# Designing a minibinder against WhiB

The target is the transcriptional regulator WhiB from Actinomycetota.

Target sequence: MSQSWRLQAACRGLDPSIFYPSSDAEEDAEPAKAVCEQCPIRQACLEHALTRREKDGIWGGATEKERRRIIRQRRRTA

Starting minibinder: MSRERRAEVVALQIQLMAMFDFMRENGGSPRAERLFEEAYELGRRLLRRGAAAAAAGEEEETPEDARLFREYLRRHRELERLADELARRLQ

The predicted pose of the binder on its target:
């Protein structure tokens, strides 16, 4: 039984702009992805962004383009 | 909206998601669902406002930012209390 909400997200205290890059180029997203890779609640963050269809920002290490791809892939294998 | 406030909202939004997942896995409730939905949407509004402000170079906190944050934090704290209560019952 996980009480993951007691864990601190790895992005805490960082400049939020790194999670909202001005372009969808992969190198612009890399700093955020490196941070999210270390996050103890990364998967929960990603799953919520998929469920809520977040349109902006990097959530759980995934850009909006990547989140759209994941949703499509899940629909194909459903 | 200041950079510090934006960073705070991002962290709280992620914590909000994790708290709600825990509560849903352990029964949930209509009250928890309602608090999450209201808080989550307020957080999204704050993040949209913060991103727009940063793009425009306008990082001053406005009265509306402060008001929205207070509404957000009130609901966030209430959900945290419910999550803590559930965790105690499961011990």
């Amino acid at each position: 039984m996980s009480q993951s909400w007691r864990l601190q997200a790895a992005c805490r205290g960082l400049d939020p702009s790194i999670f909202y890059p001005s372009s969808d180029a992969e190198e612009d997203a890399e700093p955020a992805k490196a941070v999210c890779e270390q996050c103890p609640i990364r998967q929960a963050c990603l799953e919520h962004a998929l469920t809520r269809r977040e349109k902006d920002g990097i959530w759980g290490g995934a850009t909006e383009k990547e989140r759209r791809r994941i949703i499509r892939q899940r629909r194909r294998t459903a | 909206m200041s950079r510090e406030r934006r960073a705070e909202v991002v962290a709280l939004q992620i914590q909000l998601m994790a708290m709600f997942d825990f509560m849903r896995e352990n029964g949930g409730s209509p009250r928890a669902e309602r608090l999450f939905e209201e808080a989550y949407e307020l957080g999204r509004r704050l993040l949209r406002r913060g991103a727009a402000a940063a793009a425009a170079g306008e990082e001053e906190e406005t009265p509306e930012d402060a008001r929205l944050f207070r509404e957000y934090l009130r609901r966030h704290r209430e959900l945290e209390r419910l999550a803590d209560e559930l965790a105690r019952r499961l011990q």

All structures and binding outcomes here are computed predictions, with no affinity measurements behind them.

## 1. Val10Ala/Gln15Asn/Arg44Lys/Asp84Glu

In the binder's first helix, Val10 grazes target Cys11 and Gln15 rests on target Trp5. Arg44 (second helix) and Asp84 (third) form salt bridges with target Glu54 and Arg6, respectively. What do these conservative swaps do?

Predicted affinity is lower, so the starting design stays. No reliable bound arrangement emerges. The charges are preserved, but altered side-chain reach may disturb packing or salt bridges.

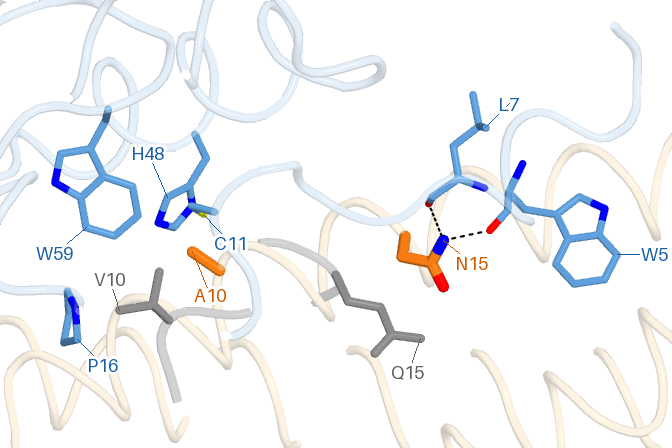
Gln15Asn and Val10Ala near target Trp5 and Cys11, with old side chains gray, new ones orange and target residues blue. Only one of the repeated predictions is pictured each time, with dashes for its possible hydrogen bonds; the text goes by what most predictions agree on, which may be fewer bonds.

## 2. Arg6Met/Phe22Tyr/Asp84Tyr

Binder Arg6 lies against target Pro16, Phe22 against target Gln3 and Trp5, and Asp84 pairs with target Arg6. How does the binder fare with uncharged replacements?

The swaps are predicted to be harmless, but bring no gain and are not kept. Met6 touches target Pro16 and Tyr20, Tyr22 keeps its neighbors, and Tyr84 meets target Trp5 and Arg6. This packing, plus a new salt bridge from binder Arg48 to target Asp56, may offset the lost charge pair.

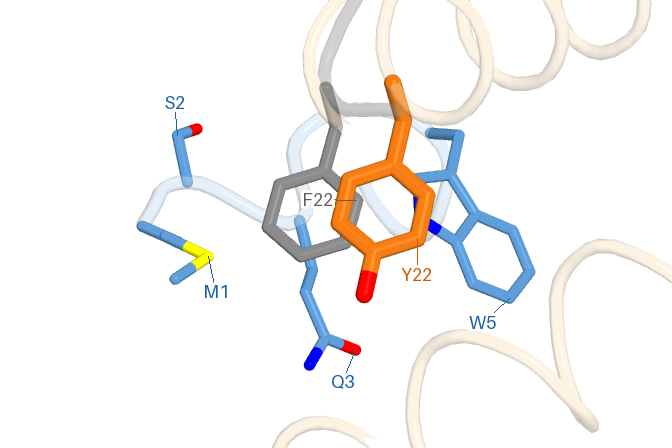
Phe22Tyr beside target Gln3 and Trp5.

## 3. Phe20Tyr/Phe22Met

Binder Phe20 has no lasting target contact, while Phe22 sits on target Gln3 and Trp5. What happens when one ring gains a hydroxyl and the other becomes a flexible chain?

This variant is predicted to bind more weakly and is dropped. Its placement is uncertain. Target Trp5 may prefer an aromatic neighbor, though Tyr20 could also unsettle the binder's fold.

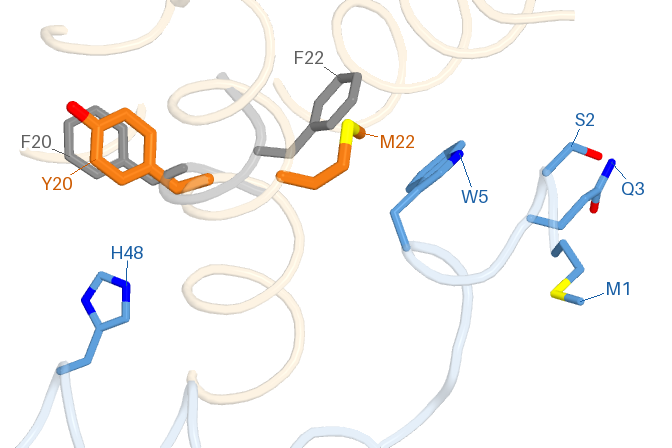
Phe22Met and Phe20Tyr with target Gln3, Trp5 and His48.

## 4. Arg6Gln/Asn26Ser/Glu37Leu/Ala83Ser

Binder Arg6 touches target Pro16, Asn26 brushes target Met1, Glu37 pairs with target Arg52, and Ala83 sits against target Trp5. Which way does the prediction move?

The set is predicted to be harmful and is discarded. No dependable complex is modelled. Leucine cannot form the salt bridge to target Arg52, and serine puts a polar group by target Trp5; either might contribute.

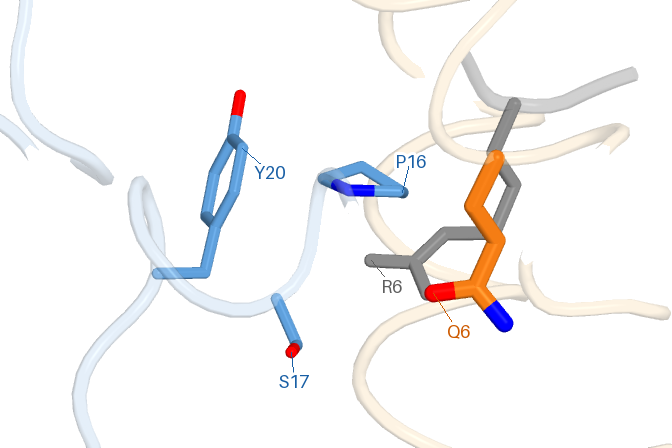
Arg6Gln near target Pro16, Ser17 and Tyr20.

## 5. Ala7Met/Ile14Val/Tyr40Asp

Binder Ala7 meets target Pro16, and Ile14 nestles against target Ala9, Ile41 and Cys45. On the second helix, Tyr40 lies along target Arg52 and hydrogen-bonds to target Glu54. What follows from resizing all three?

Predicted affinity is lower, and the starting design remains. The binding position is unresolved. Valine offers less hydrophobic surface, while Asp40 would replace a hydrogen-bond donor with a negative charge near target Glu54.

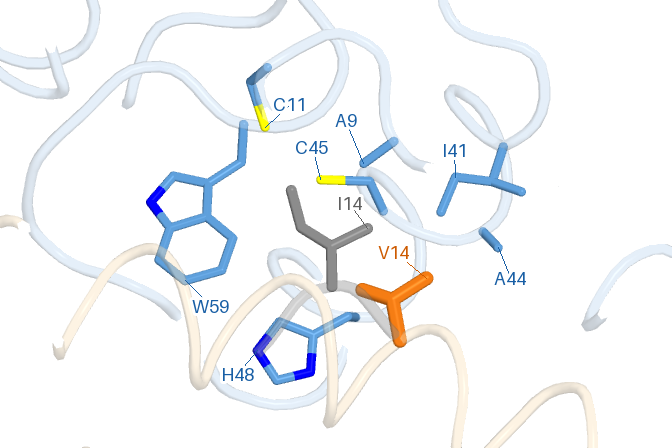
Ile14Val among target Ala9, Ile41 and Cys45.

## 6. Met17Glu/Ala18Tyr

Binder Met17 contacts target His48 and Trp59, with a backbone hydrogen bond to His48. Neighboring Ala18 touches target Trp5. What do an acid and a large ring do here?

They are predicted to be harmful and are left behind. Without a trustworthy complex, the cause is speculative: burying glutamate costs it favorable contact with water, and tyrosine may crowd the space alanine occupied.

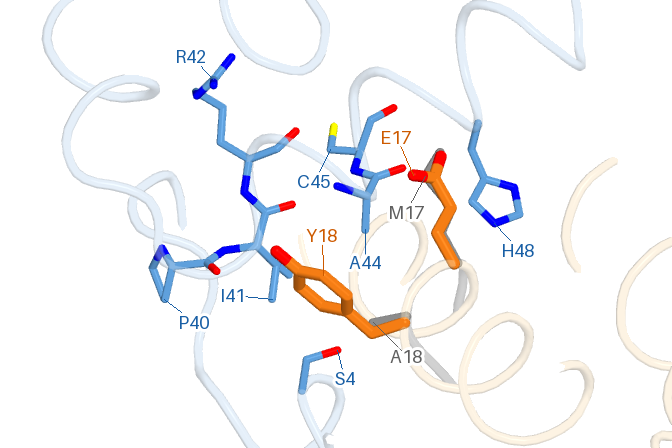
Ala18Tyr and Met17Glu near target Ile41, Cys45 and His48, with the variant overlaid on the earlier design's pose.

## 7. Asn26Val/Tyr40Asp/Leu47Val

Binder Asn26 skims target Met1, Tyr40 engages target Arg52 and Glu54, and Leu47 leans on target Trp59. How does Asp40 fare in this company?

The variant is predicted to bind more weakly, so it is not kept. It finds no convincing placement. Both variants carrying Asp40 lose ground, consistent with repulsion from target Glu54, although neither isolates that swap.

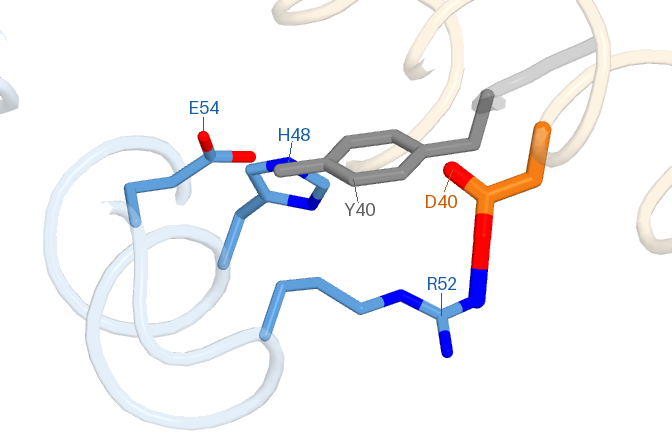
Tyr40Asp beside target His48, Arg52 and Glu54.

## 8. Arg3Ala/Asp21Ala/Arg44Lys

Binder Arg3 pairs with target Asp15 and touches Pro16. Binder Asp21 hydrogen-bonds to target His48, and Arg44 pairs with target Glu54. What is the effect of trimming these polar side chains?

Predicted affinity is lower; the starting design stands. The model cannot place this variant reliably. Alanine can supply neither the salt bridge nor the side-chain hydrogen bond, which may explain the decline.

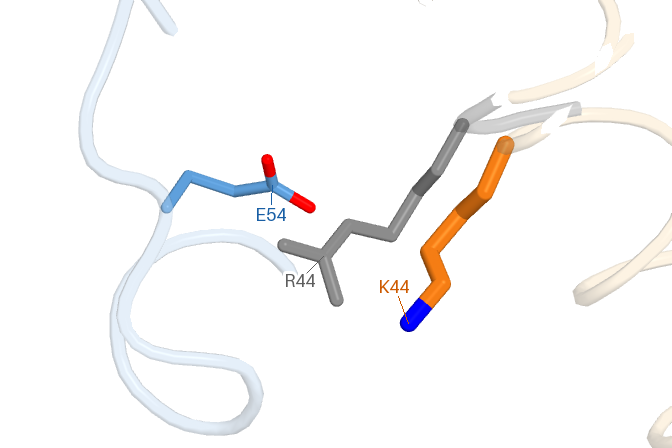
Arg44Lys beside target Glu54.

## 9. Met19Tyr/Glu25Gln

On the binder's first helix, Met19 rests on target Trp5, while Glu25 makes no persistent target contact. What comes of adding a ring and removing a charge?

Predicted affinity is much higher, and this becomes the best design so far. Tyr19 still meets target Trp5 and Gln25 stays clear of the target, but the whole binder shifts. Its Arg3 now touches target Tyr20 and Ser22 and hydrogen-bonds to the backbone of target Pro21, while binder Ala11 leaves target Arg12. The new seating may account for the gain; which swap prompts it is unclear.

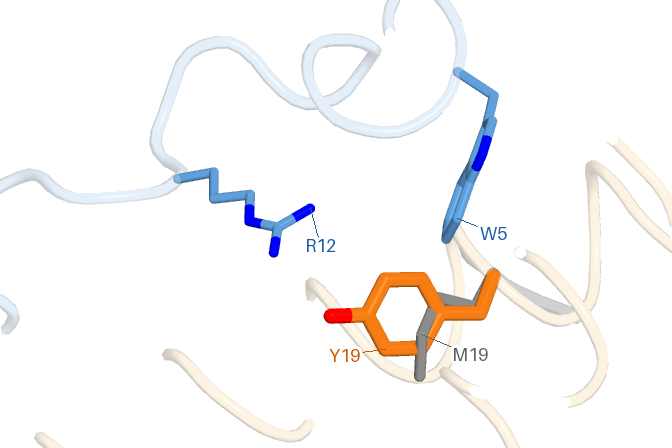
Met19Tyr near target Trp5 and Arg12, with the old binder overlaid on the new pose.

## 10. Ile14Met/Met17Phe/Phe22Trp

In the shifted arrangement, binder Ile14 touches target Trp59, Met17 touches target Cys45 and His48, and Phe22 touches target Trp5. How does the interface respond to longer or bulkier side chains?

The trio is predicted to be helpful and is carried forward. Met14 spans target Phe19 and Trp59. Phe17 covers target Ile41, Ala44, Cys45 and His48. Trp22 lies against target Trp5 and Gln8 and hydrogen-bonds to Ser4. Together they probably fill this largely nonpolar surface more completely.

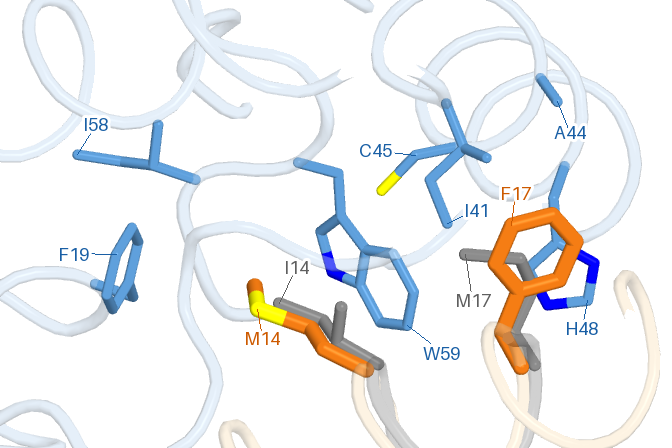
Met17Phe and Ile14Met among target Phe19, Ile41, Cys45, His48 and Trp59.

## 11. Met14Arg/Phe17Glu/Tyr19Met/Pro63Glu

Binder Met14 sits on target Phe19 and Trp59, and Phe17 on the patch around target Cys45. Tyr19 touches target Trp5 and hydrogen-bonds to Arg12; binder Pro63 has no stable contact. What happens with these replacements, most of them charged?

The variant is predicted to bind far more weakly, leaving variant 10 in place. No credible complex forms in the model. Placing charges at positions 14 and 17 against nonpolar target surface is the likeliest cost.

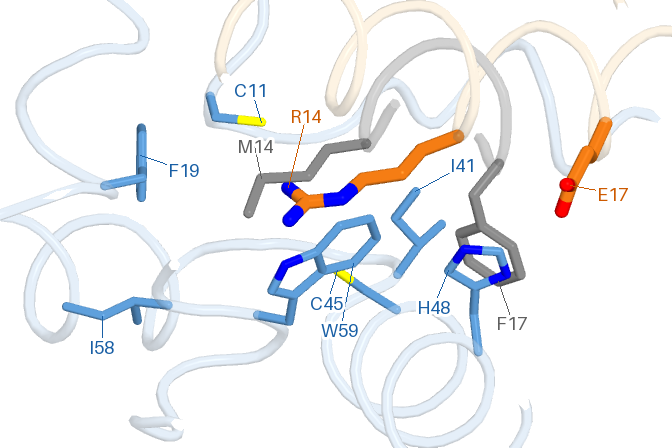
Met14Arg and Phe17Glu near target Phe19, Cys45 and Trp59.

## 12. Glu4Arg/Tyr19Met/Asp21His/Arg31Glu

Binder Glu4 and Arg31 lack steady target partners. Tyr19 engages target Trp5 and Arg12, and Asp21 only grazes target Ile41 and Ala44. Where does this combination lead?

It is predicted to bind more tightly and becomes the best design so far. His21 settles against target Ile41, and Met19 keeps the Trp5 contact without the hydrogen bond to Arg12. Binder Arg4 and Glu31 remain uninvolved. Added packing or redistributed charge may help, and Tyr19 appears dispensable in this setting.

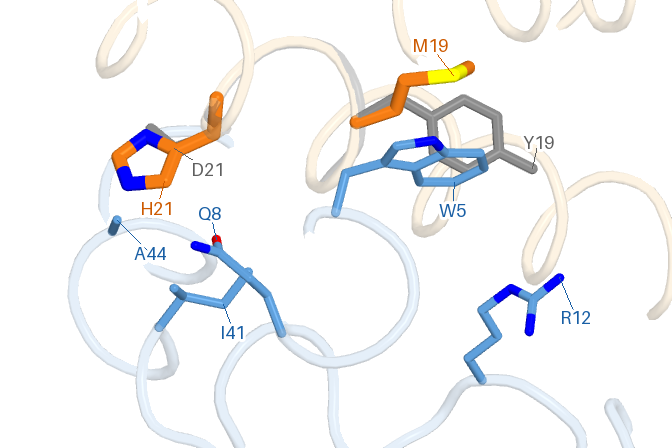
Asp21His and Tyr19Met with target Trp5, Arg12 and Ile41.

## 13. Gln13Asn/Ala54Glu/Pro63Glu/Tyr72Met

Binder Gln13 touches target Trp59, while Ala54, Pro63 and Tyr72 make no consistent target contact. Do changes mostly outside the interface matter?

These are predicted to be harmless, with no advantage over variant 12, which stays. Asn13 still reaches target Trp59, and the others remain uninvolved. Binder Arg3 and Arg6 lose hydrogen bonds to target Tyr20, perhaps balanced by new packing at target Asp56 and Gly57.

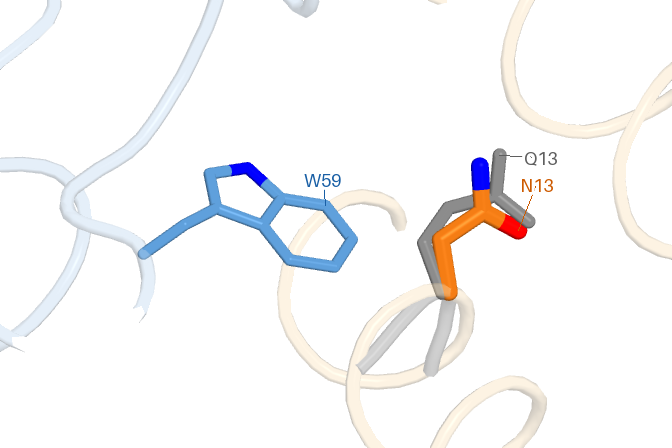
Gln13Asn beside target Trp59.

## 14. Ala7Ile/Gln13Met/Phe36Trp

Binder Ala7 fits against target Pro16 and Tyr20, Gln13 meets target Trp59, and Phe36 brushes target His48 and Arg52. What does more hydrophobic bulk do?

Predicted affinity is lower, and the swaps are dropped. Ile7 adds target Ser17, Met13 keeps Trp59, and Trp36 reaches His48. However, binder Arg3 and Arg6 both lose interactions with target Tyr20. Isoleucine may wedge this end of the helix away, although variant 13 tolerates similar losses.

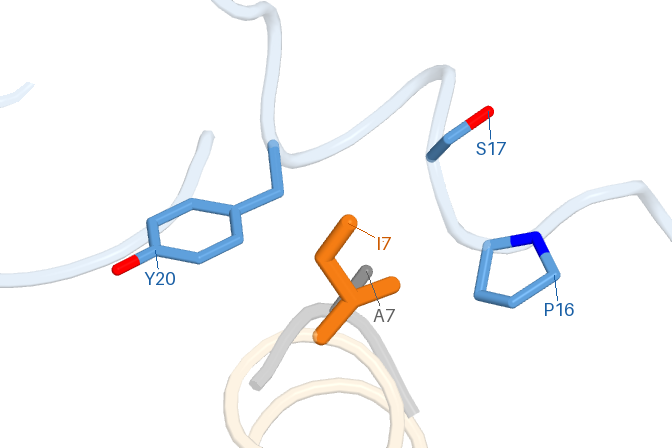
Ala7Ile against target Pro16, Ser17 and Tyr20.

## 15. Val10Pro/Arg44Lys

Binder Val10 contacts target Tyr20 and Asp56. Arg44 pairs with target Glu54 and hydrogen-bonds to the backbone of target Arg52. How does this pair of swaps turn out?

It is predicted to be very harmful, so variant 12 remains. Pro10 retains only target Tyr20, Lys44 hardly reaches target Glu54, and binder Arg3 loses its backbone partners. Proline lacks the amide hydrogen a helix needs and may distort it, while lysine cannot reproduce arginine's branched hydrogen bonding.

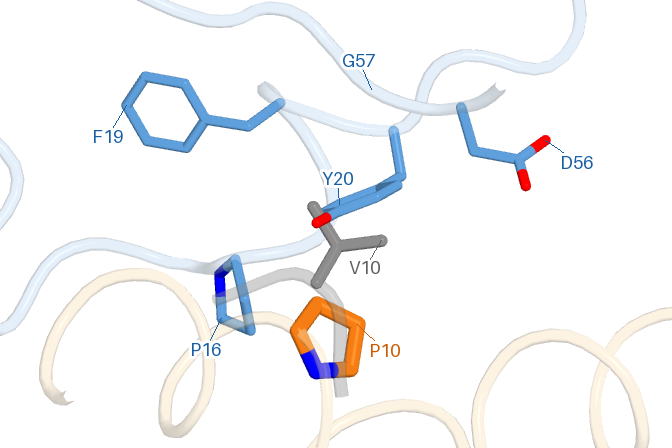
Val10Pro near target Tyr20 and Asp56.

## 16. His21Asp/Tyr40His

Binder His21 rests on target Ile41. Tyr40 contacts target His48, Arg52, Glu54 and Trp59, hydrogen-bonding to His48 and Glu54. What happens with smaller side chains at both sites?

Predicted affinity is about the same, and variant 12 is retained. Asp21 only skims target Ile41 and Ala44. His40 still touches target Arg52 and hydrogen-bonds to Glu54, perhaps preserving tyrosine's main role. The result also cautions against crediting His21 alone for the gain in variant 12.

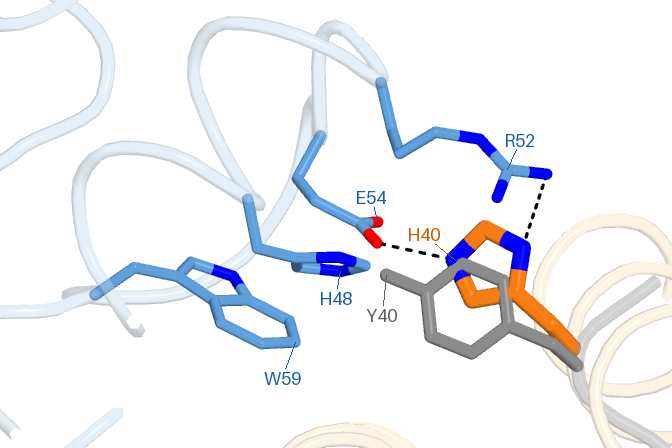
Tyr40His among target His48, Arg52, Glu54 and Trp59.

## 17. Arg3Thr/Arg88His

Binder Arg3 hydrogen-bonds to the backbone of target Tyr20 and Pro21 and lies against Tyr20 and Ser22. Binder Arg88 just reaches target Met1. What does replacing both arginines do?

The change is predicted to be harmless but offers no gain, so it is not adopted. Thr3 keeps only its packing on target Tyr20, and His88 has no lasting partner. The lost hydrogen bonds may be worth little at an edge where water competes.

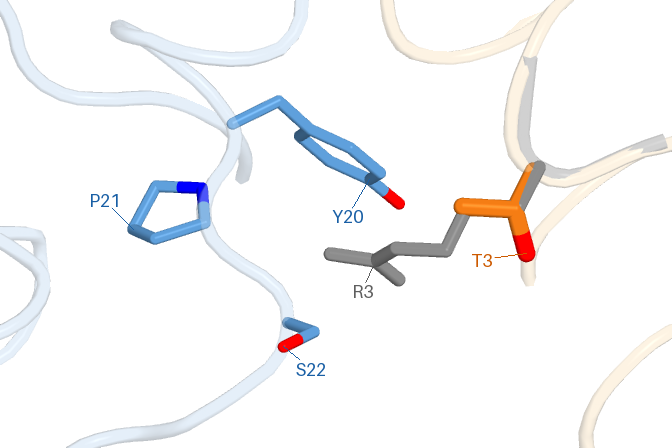
Arg3Thr beside target Tyr20, Pro21 and Ser22.

## 18. Arg6Phe/Glu8Tyr/Phe36Ile/Glu37Leu

Binder Arg6 packs against and hydrogen-bonds to target Tyr20, and Glu8 grazes target Pro16. Phe36 brushes target His48 and Arg52, while Glu37 forms a salt bridge with Arg52. How does a less charged surface fare?

This variant is predicted to bind more weakly and is set aside. Phe6 touches target Tyr20 and Asp56 without the hydrogen bond, Tyr8 hardly meets Pro16, and Ile36 and Leu37 make no steady contact. Binder Glu41 takes over target Arg52, so the lost salt bridge is at most a partial explanation.

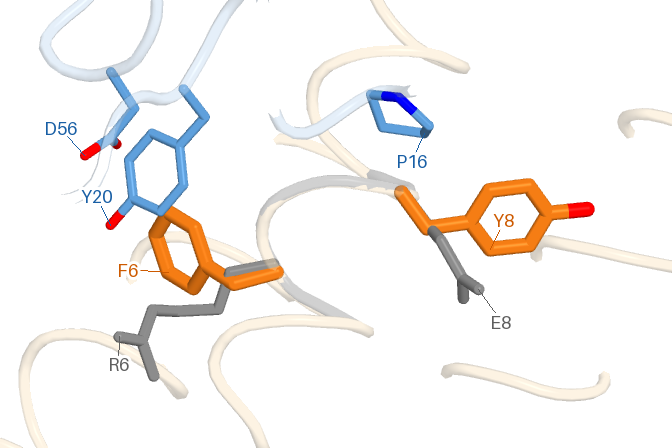
Arg6Phe and Glu8Tyr near target Pro16, Tyr20 and Asp56.

## What WhiB wants from a binder

Variant 12 is the best overall, with a confidently modelled interface and much higher predicted affinity than the start. It carries Glu4Arg/Ile14Met/Met17Phe/Asp21His/Phe22Trp/Glu25Gln/Arg31Glu.

Final minibinder: MSRRRRAEVVALQMQLFAMFHWMRQNGGSPEAERLFEEAYELGRRLLRRGAAAAAAGEEEETPEDARLFREYLRRHRELERLADELARRLQ

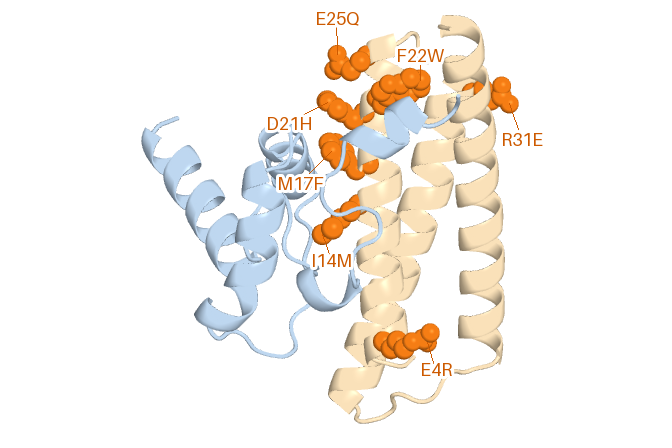
The final complex, with the target pale blue, the binder pale orange and side chains that differ from the start as orange spheres.

The predictions favor a hydrophobic center on the binder's first helix: Met14 against target Phe19 and Trp59, Phe17 against target Ala44, Cys45 and His48, and Trp22 with Met19 around target Trp5. Toward the helix's start, compact Ala7 and Val10 suit the target surface around Pro16 and Tyr20.

On the second helix, they favor polar partners: Glu37 for target Arg52, and Arg44 plus a hydrogen-bonding ring at position 40, tyrosine or histidine, for target Glu54. Binder positions 3, 13 and 21 allow some variation.

The predictions disfavor variants with charges at binder positions 14 or 17, bulk at 7, proline at 10, aspartate at 40 or lysine at 44. Since swaps always come in groups, these preferences are inferences from combinations.